The target was the YolD-like protein from Dialister, possibly a single domain of it.

Target sequence: MPDRKRTAQFMPFNGLRGYAEQVTAAQIRRAARREITEDRARALNDALLELEKGDTVAITYFTGNDYACTHTTIVEVDPVYRRLRTEDGIIRFKDLWDVVCE

Starting binder sequence: MEKSKRELRREIWDIFAEIYLLLKELREKAGEEDAEALKRLMRYLFIAMTFYYDRIIEPEEEQ

In silico complex, binder last:
């Protein structure tokens, strides 16, 4: 009986697995991004409003492929450029999932 | 000279941004007696800018 792993490597086909292998990296990144509900977005905006320089926070955000959580200090909440400046770098508002003051 | 809807929407955003930056500068120069009023004003502006961006600018840019 042939090894399924070896057979799958040599046989591209029109199954769901074959379709997934043809999907571009950009399409995969879009599929990995969580859809934000209006309730989640409102809660996020409320959290951003309460942030001040020097606040220690836990930030959950989209890295481009998945979500990560970082602990950092707020430098500035920038609504003009739509980004959150922290001591560890800049996170765009569109990539934020959750911000929790510690 | 008549502006398109898209041009008008962007111009309004630029005005919001200018107002925000001027208020930020004013707050940095303000004494403690004005700081709370300016902080409250900038919070209201933040809310308005967020609504405008999310409802008007962001959908337009994705078309």
């Amino acid at each position: 009986m042939p090894d399924r792993k070896r057979t799958a490597q040599f046989m591209p086909f029109n199954g769901l697995r074959g379709y997934a292998e043809q999907v571009t990296a950009a399409q995969i990144r879009r599929a990995a991004r969580r859809e934000i509900t209006e309730d989640r977005a409102r809660a996020l905006n409320d959290a951003l409003l309460e942030l001040e320089k020097g606040d220690t926070v836990a930030i959950t955000y989209f890295t481009g492929n998945d979500y990560a959580c970082t602990h950092t200090t707020i430098v500035e909440v920038d609504p003009v450029y739509r980004r959150l400046r922290t001591e560890d770098g800049i996170i765009r508002f569109k990539d934020l999932w959750d911000v929790v003051c510690e | 000279m008549e502006k398109s809807k898209r041009e008008l929407r962007r111009e309004i955003w630029d005005i919001f941004a200018e107002i925000y930056l001027l208020l930020k500068e004013l707050r940095e120069k303000a004494g403690e007696e004005d700081a709370e009023a300016l902080k409250r004003l900038m919070r209201y502006l933040f809310i308005a800018m967020t609504f405008y961006y999310d409802r008007i600018i962001e959908p337009e840019e994705e078309q």

All structures and binding effects described here are computed predictions, and none was measured.

## Mutant 1: position 50

The first replacement was threonine 50 to leucine, in the binder's second helix, where the threonine had rested against Asn45 of a target helix.

The mutant ranked better than the starting binder and became the working design. Leu50 retained the Asn45 contact and also reached target Leu49. Its longer, nonpolar side chain probably covered this partly hydrophobic surface more fully. The gain came even though binder Trp13 lost contact with target Val80 and binder Asp54 lost its salt bridge to target Arg82.

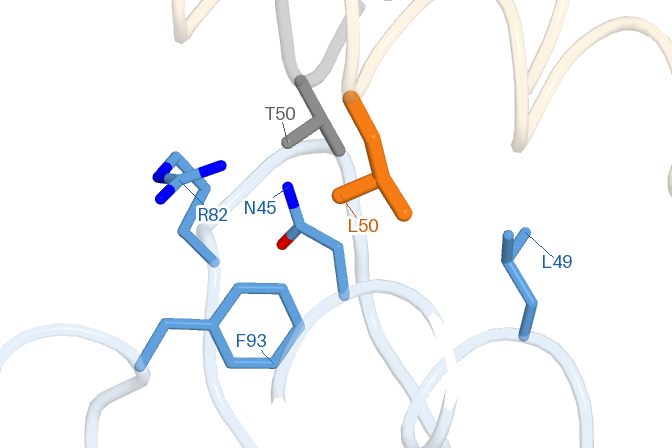
Threonine 50 to leucine near Asn45, Leu49, Arg82 and Phe93, with the old side chain in gray, the new one in orange and target residues in blue. Dashes in these pictures mark polar contacts in a single prediction; a bond that most other predictions lack is treated as absent in the text.

## Mutant 2: position 50

Leucine 50 to phenylalanine put an aromatic ring in place of the side chain touching target Asn45 and Leu49.

This ranked worse, and leucine was kept. Phe50 touched both residues as well as target Leu48, Pro79 and Phe93, while binder Arg55 came close to the like-charged target Arg42. Broader contact did not mean a better fit: the rigid ring may have been too bulky, and charge repulsion may have added to the cost.

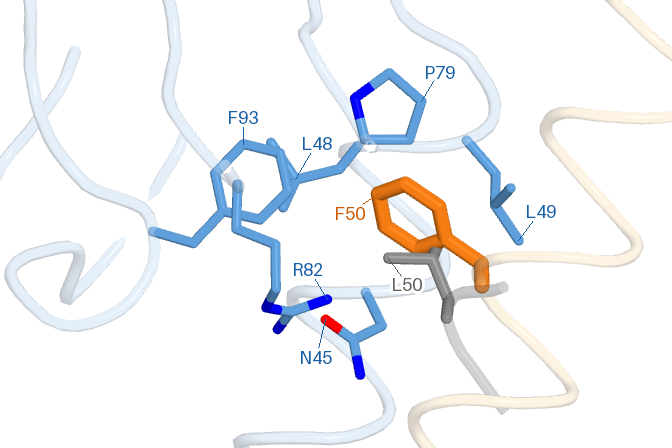
Leucine 50 to phenylalanine, with target Asn45, Leu48, Leu49, Pro79, Arg82 and Phe93.

## Mutant 3: position 20

In the binder's first helix, Tyr20 lay against Pro79 and Val80 of a target loop. The replacement was tyrosine 20 to methionine.

The result ranked far worse than the working design, and no reliable binding arrangement was predicted. Aromatic rings often stack well against proline, and a flexible methionine probably could not supply the same broad, flat surface.

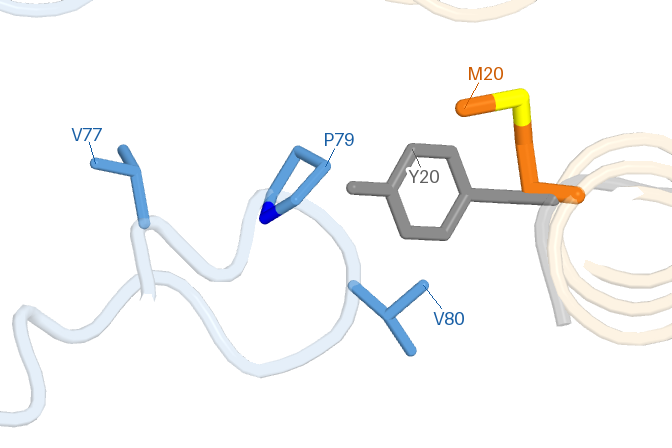
Tyrosine 20 to methionine, overlaid on the earlier design's pose, with target Val77, Pro79 and Val80.

## Mutant 4: position 47

Isoleucine 47 to alanine shortened a second-helix side chain that had touched target Leu49.

The mutant ranked better and became the working design, which now carried Ala47 and Leu50. Alanine still touched Leu49, and its neighbors gained contacts: binder Phe46 with target Leu48 and Phe93, and binder Leu50 with Phe93. Removing the branched side chain plausibly let the helix settle more closely against the target. Alanine's strong preference for helices may also have helped.

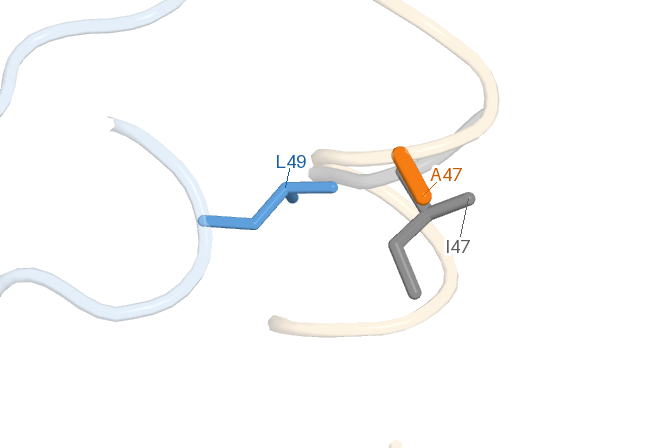
Isoleucine 47 to alanine, with target Leu49.

## Mutant 5: position 10

Arginine 10 to tyrosine altered a first-helix residue that had no persistent contact with the target.

The ranking was essentially unchanged, and arginine stayed. Tyr10 formed no lasting contact either, so exchanging a positive charge for a ring probably mattered little this far from the interface.

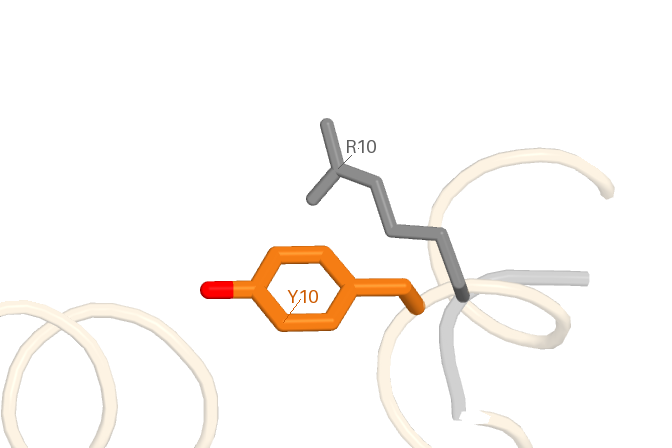
Arginine 10 to tyrosine, with no target residue near enough to be drawn.

## Mutant 6: position 17

Binder Ala17, in the first helix, touched target Val80. The mutant changed alanine 17 to leucine.

It ranked worse and was set aside. Leu17 still touched Val80, but binder Met49 no longer did. Both helices met this valine, and the larger side chain apparently took up room that Met49 needed to reach it.

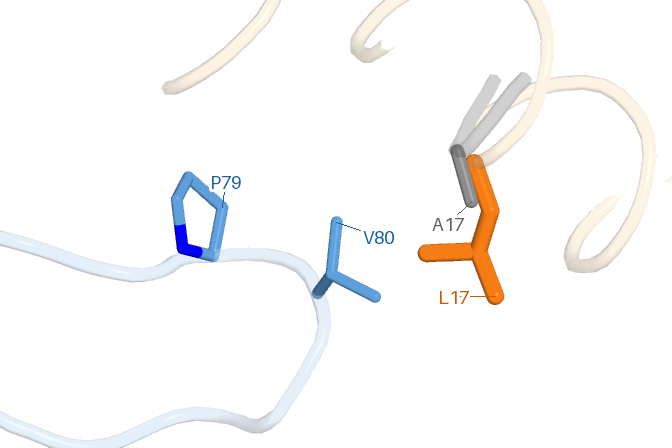
Alanine 17 to leucine, with target Pro79 and Val80.

## Mutant 7: position 49

Methionine 49 to tyrosine replaced the binder's second-helix residue that lay against target Pro79 and Val80.

The mutant ranked far worse, with no dependable model of the complex. Methionine can bend to follow a neighboring surface, whereas the wide, rigid tyrosine probably could not fit the space beside the loop.

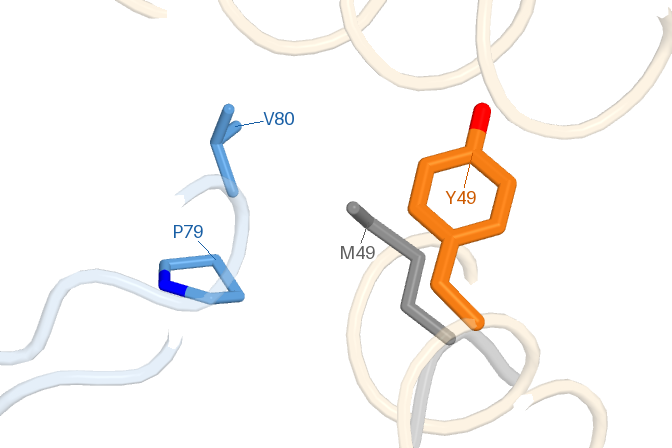
Methionine 49 to tyrosine, overlaid on the earlier design's pose, with target Pro79 and Val80.

## Mutant 8: position 49

The same binder methionine, in contact with target Pro79 and Val80, was next exchanged for a small polar residue: methionine 49 to serine.

Serine also ranked far worse, so Met49 remained. The new side chain only grazed Pro79 and did not reach Val80. Together with the tyrosine result, this suggested that the site needed a nonpolar side chain long enough to cover the loop and pliable enough to fit against it.

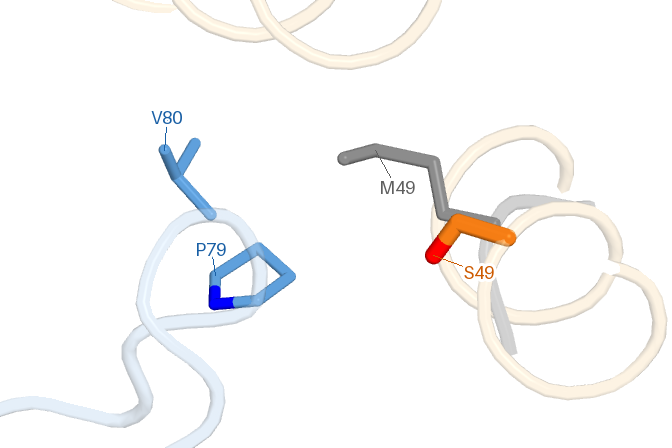
Methionine 49 to serine, with target Pro79 and Val80.

## Mutant 9: position 54

In the working design, Asp54 of the binder's second helix formed a hydrogen bond with target Asn45. The replacement was aspartate 54 to valine.

A far worse ranking followed, and aspartate was retained. Val54 made only marginal contact with Asn45, and binder Phe46 lost its contact with target Phe93. Valine's side chain cannot form hydrogen bonds, so the change probably removed a polar anchor that had helped position the helix.

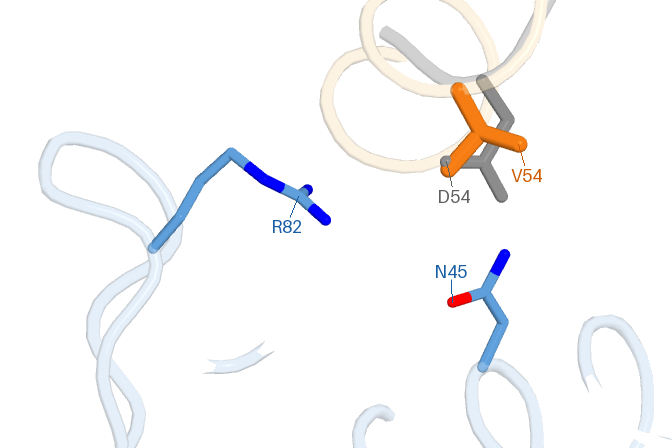
Aspartate 54 to valine, with target Asn45 and Arg82.

## Mutant 10: position 50

Leucine 50 to asparagine substituted a polar side chain of similar size for the binder residue touching target Asn45, Leu49 and Phe93.

This mutant ranked far worse and could not be placed on the target with confidence. An amide is costly to bury against leucine and phenylalanine, so Leu50 probably contributed through its hydrophobicity as well as its size.

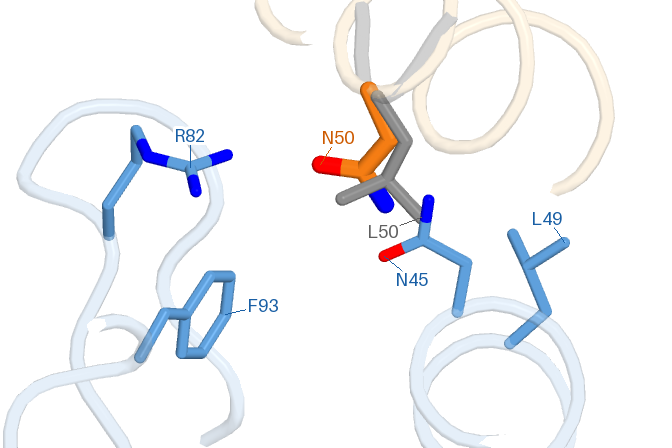
Leucine 50 to asparagine, overlaid on the earlier design's pose, with target Asn45, Leu49, Arg82 and Phe93.

## Mutant 11: position 53

Tyr53, in the binder's second helix, lay against Arg82 of a target strand. Tyrosine 53 to alanine reduced it to a methyl group.

The mutant ranked far worse than the working design, and its placement on the target was uncertain. An aromatic face can support an arginine through both close packing and attraction to its positive charge. Losing that surface was the likely cause.

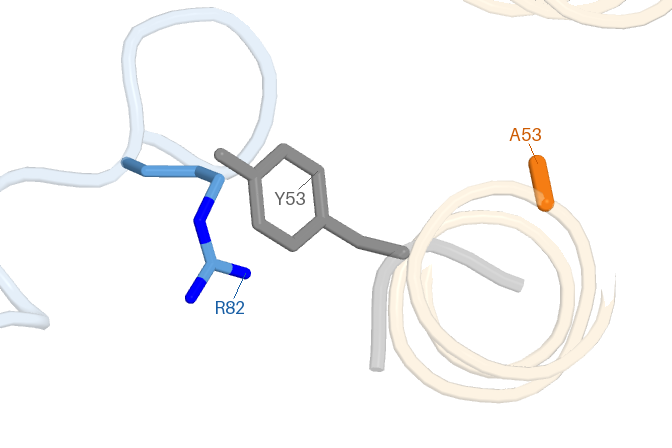
Tyrosine 53 to alanine, overlaid on the earlier design's pose, with target Arg82.

## Mutant 12: position 50

Leucine 50 to tyrosine again changed the binder residue in contact with target Asn45, Leu49 and Phe93.

Tyrosine ranked far worse, and leucine stayed. Tyr50 touched Asn45, Leu48 and Phe93 but not Leu49, and the hydrogen bond from binder Asp54 to Asn45 disappeared. New contacts of binder Trp13 with target Val80, and of binder Arg55 with target Glu38, including a salt bridge, did not compensate. The bulky ring and its hydroxyl probably shifted the helix. Of the residues tried here, only leucine combined moderate size with a wholly nonpolar side chain.

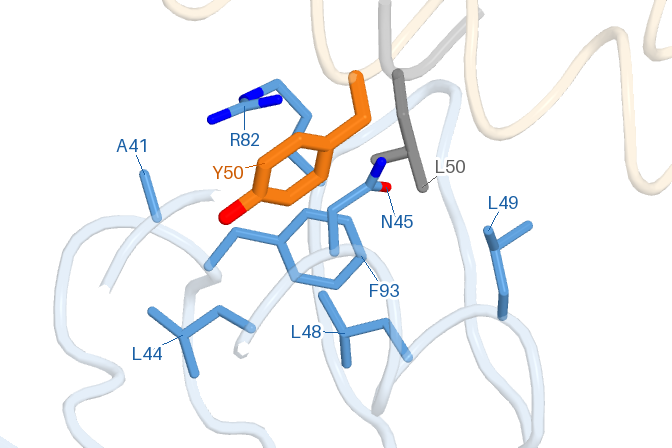
Leucine 50 to tyrosine, with target Ala41, Leu44, Asn45, Leu48, Leu49, Arg82 and Phe93.

## Mutant 13: position 24

Lysine 24 to histidine changed a residue in the binder's first helix that formed a salt bridge with target Glu76.

The two designs ranked about equally, and lysine was kept. His24, shorter and mostly uncharged, made no stable contact with the target. The salt bridge therefore seemed to contribute little, as is common for charge pairs exposed to water.

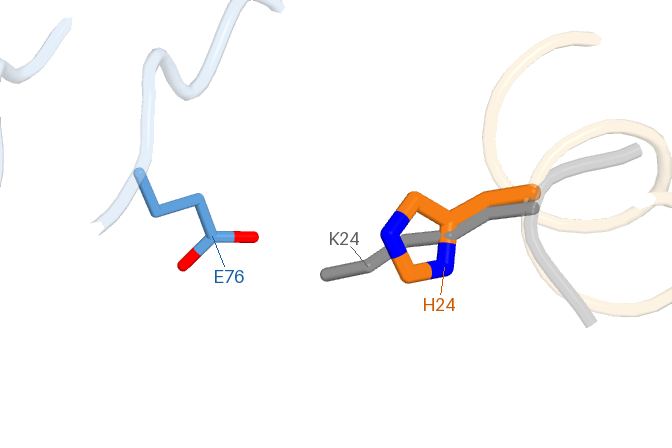
Lysine 24 to histidine, with target Glu76.

## Mutant 14: position 46

Phe46, in the binder's second helix, touched target Leu48, Leu49, Val77, Pro79 and Phe93. The replacement was phenylalanine 46 to methionine.

The mutant ranked better and was carried forward as the working design, with Met46 joining Ala47 and Leu50. Methionine kept the contacts with Leu49, Val77 and Pro79 but gave up Leu48 and Phe93. The contacts alone did not explain the gain, although a slimmer, flexible side chain may have fitted this hydrophobic patch with less strain.

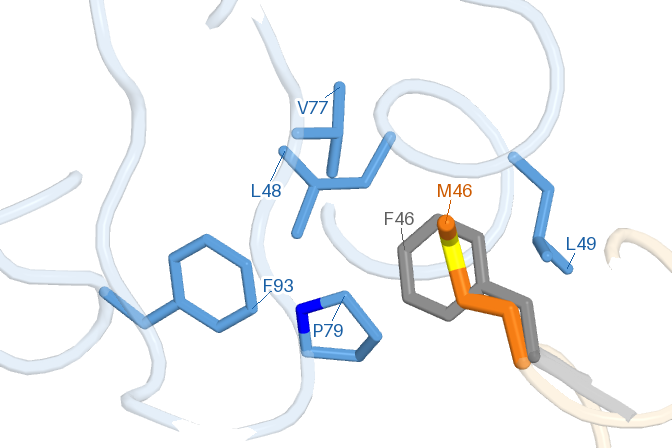
Phenylalanine 46 to methionine, with target Leu48, Leu49, Val77, Pro79 and Phe93.

## Mutant 15: position 53

Tyrosine 53 to tryptophan enlarged the binder's ring that rested against target Arg82.

The mutant ranked on a par with the working design, which retained tyrosine. Trp53 lay against Arg82 as well. Set beside the alanine result, this suggested that an aromatic face mattered here, while tyrosine's hydroxyl was dispensable and extra ring area added little.

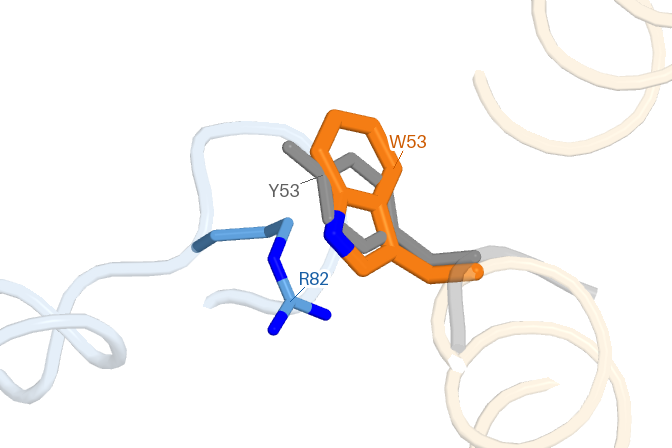
Tyrosine 53 to tryptophan, with target Arg82.

## Mutant 16: position 18

Glu18, in the binder's first helix, had no sustained contact with the target. Glutamate 18 to aspartate shortened it while preserving its charge.

No appreciable change in ranking resulted, and glutamate remained. Asp18 did not engage the target either, which probably explained why this conservative replacement was tolerated.

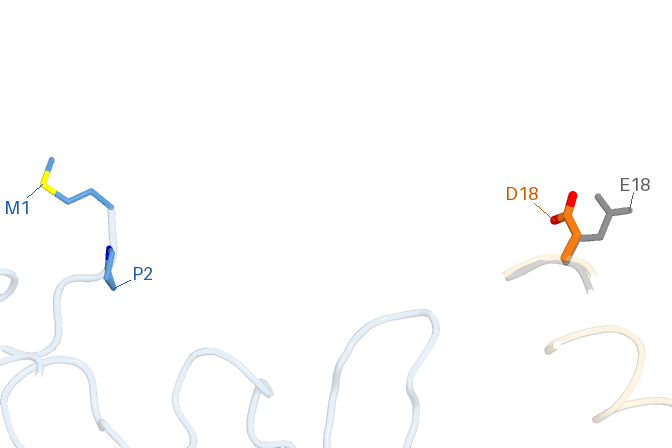
Glutamate 18 to aspartate, with target Met1 and Pro2.

## Mutant 17: position 20

Tyrosine 20 to lysine placed a flexible, positively charged side chain where the binder's ring had covered target Pro79 and Val80.

Lysine ranked far worse, yielded no trustworthy binding arrangement and was not kept. The target's acidic Glu76 and Asp78 lay nearby, but any attraction to them was apparently insufficient. As with methionine, the likely problem was the loss of a flat ring against the loop.

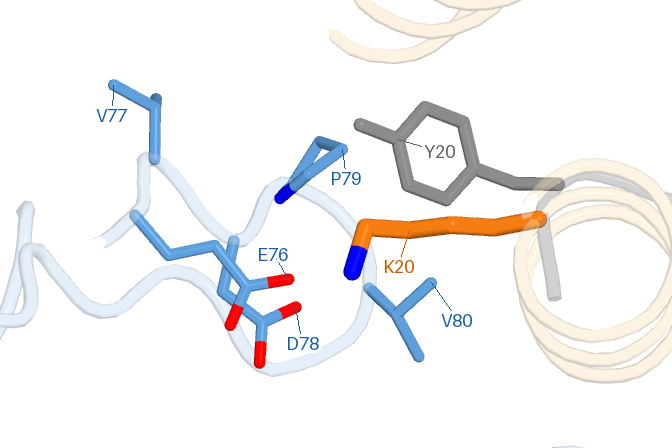
Tyrosine 20 to lysine, overlaid on the earlier design's pose, with target Glu76, Val77, Asp78, Pro79 and Val80.

## The final design and the target's preferences

The best design overall was mutant 14, which combined threonine 50 to leucine, isoleucine 47 to alanine and phenylalanine 46 to methionine. It ranked far better than the starting binder, and its interface was predicted with confidence.

Final binder sequence: MEKSKRELRREIWDIFAEIYLLLKELREKAGEEDAEALKRLMRYLMAAMLFYYDRIIEPEEEQ

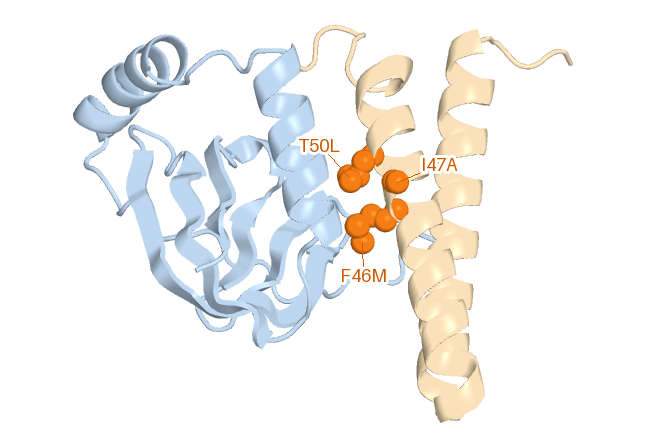
The whole final complex, with the target in pale blue, the binder in pale orange and side chains that differ from the start as orange spheres.

The predictions favored a binder that enclosed the target's Pro79–Val80 loop with an aromatic ring at position 20, a small residue at 17 and a flexible methionine at 49. Binder Leu21 also touched Val80 but was not varied. Against the adjoining hydrophobic surface of target Leu49, Val77 and Phe93, they favored methionine at 46, alanine at 47 and leucine at 50.

Beside this core, the preferred binder residues were an aromatic at 53, either tyrosine or tryptophan, against target Arg82, and a hydrogen-bonding aspartate at 54 facing target Asn45. Binder Lys39 and Arg43 formed salt bridges with target Glu52, and Arg43 also hydrogen-bonded to the backbone of target Leu49, but neither was tested. Positions 10, 18 and 24 tolerated the replacements tried.

The changes to avoid for predicted binding were removing the ring at 20 or 53, adding bulk at 17, placing rings or small polar residues at 49 or 50, and giving up the hydrogen bond at 54. Overall, the predictions favored nonpolar side chains that fitted the available space over those that simply touched more of the target.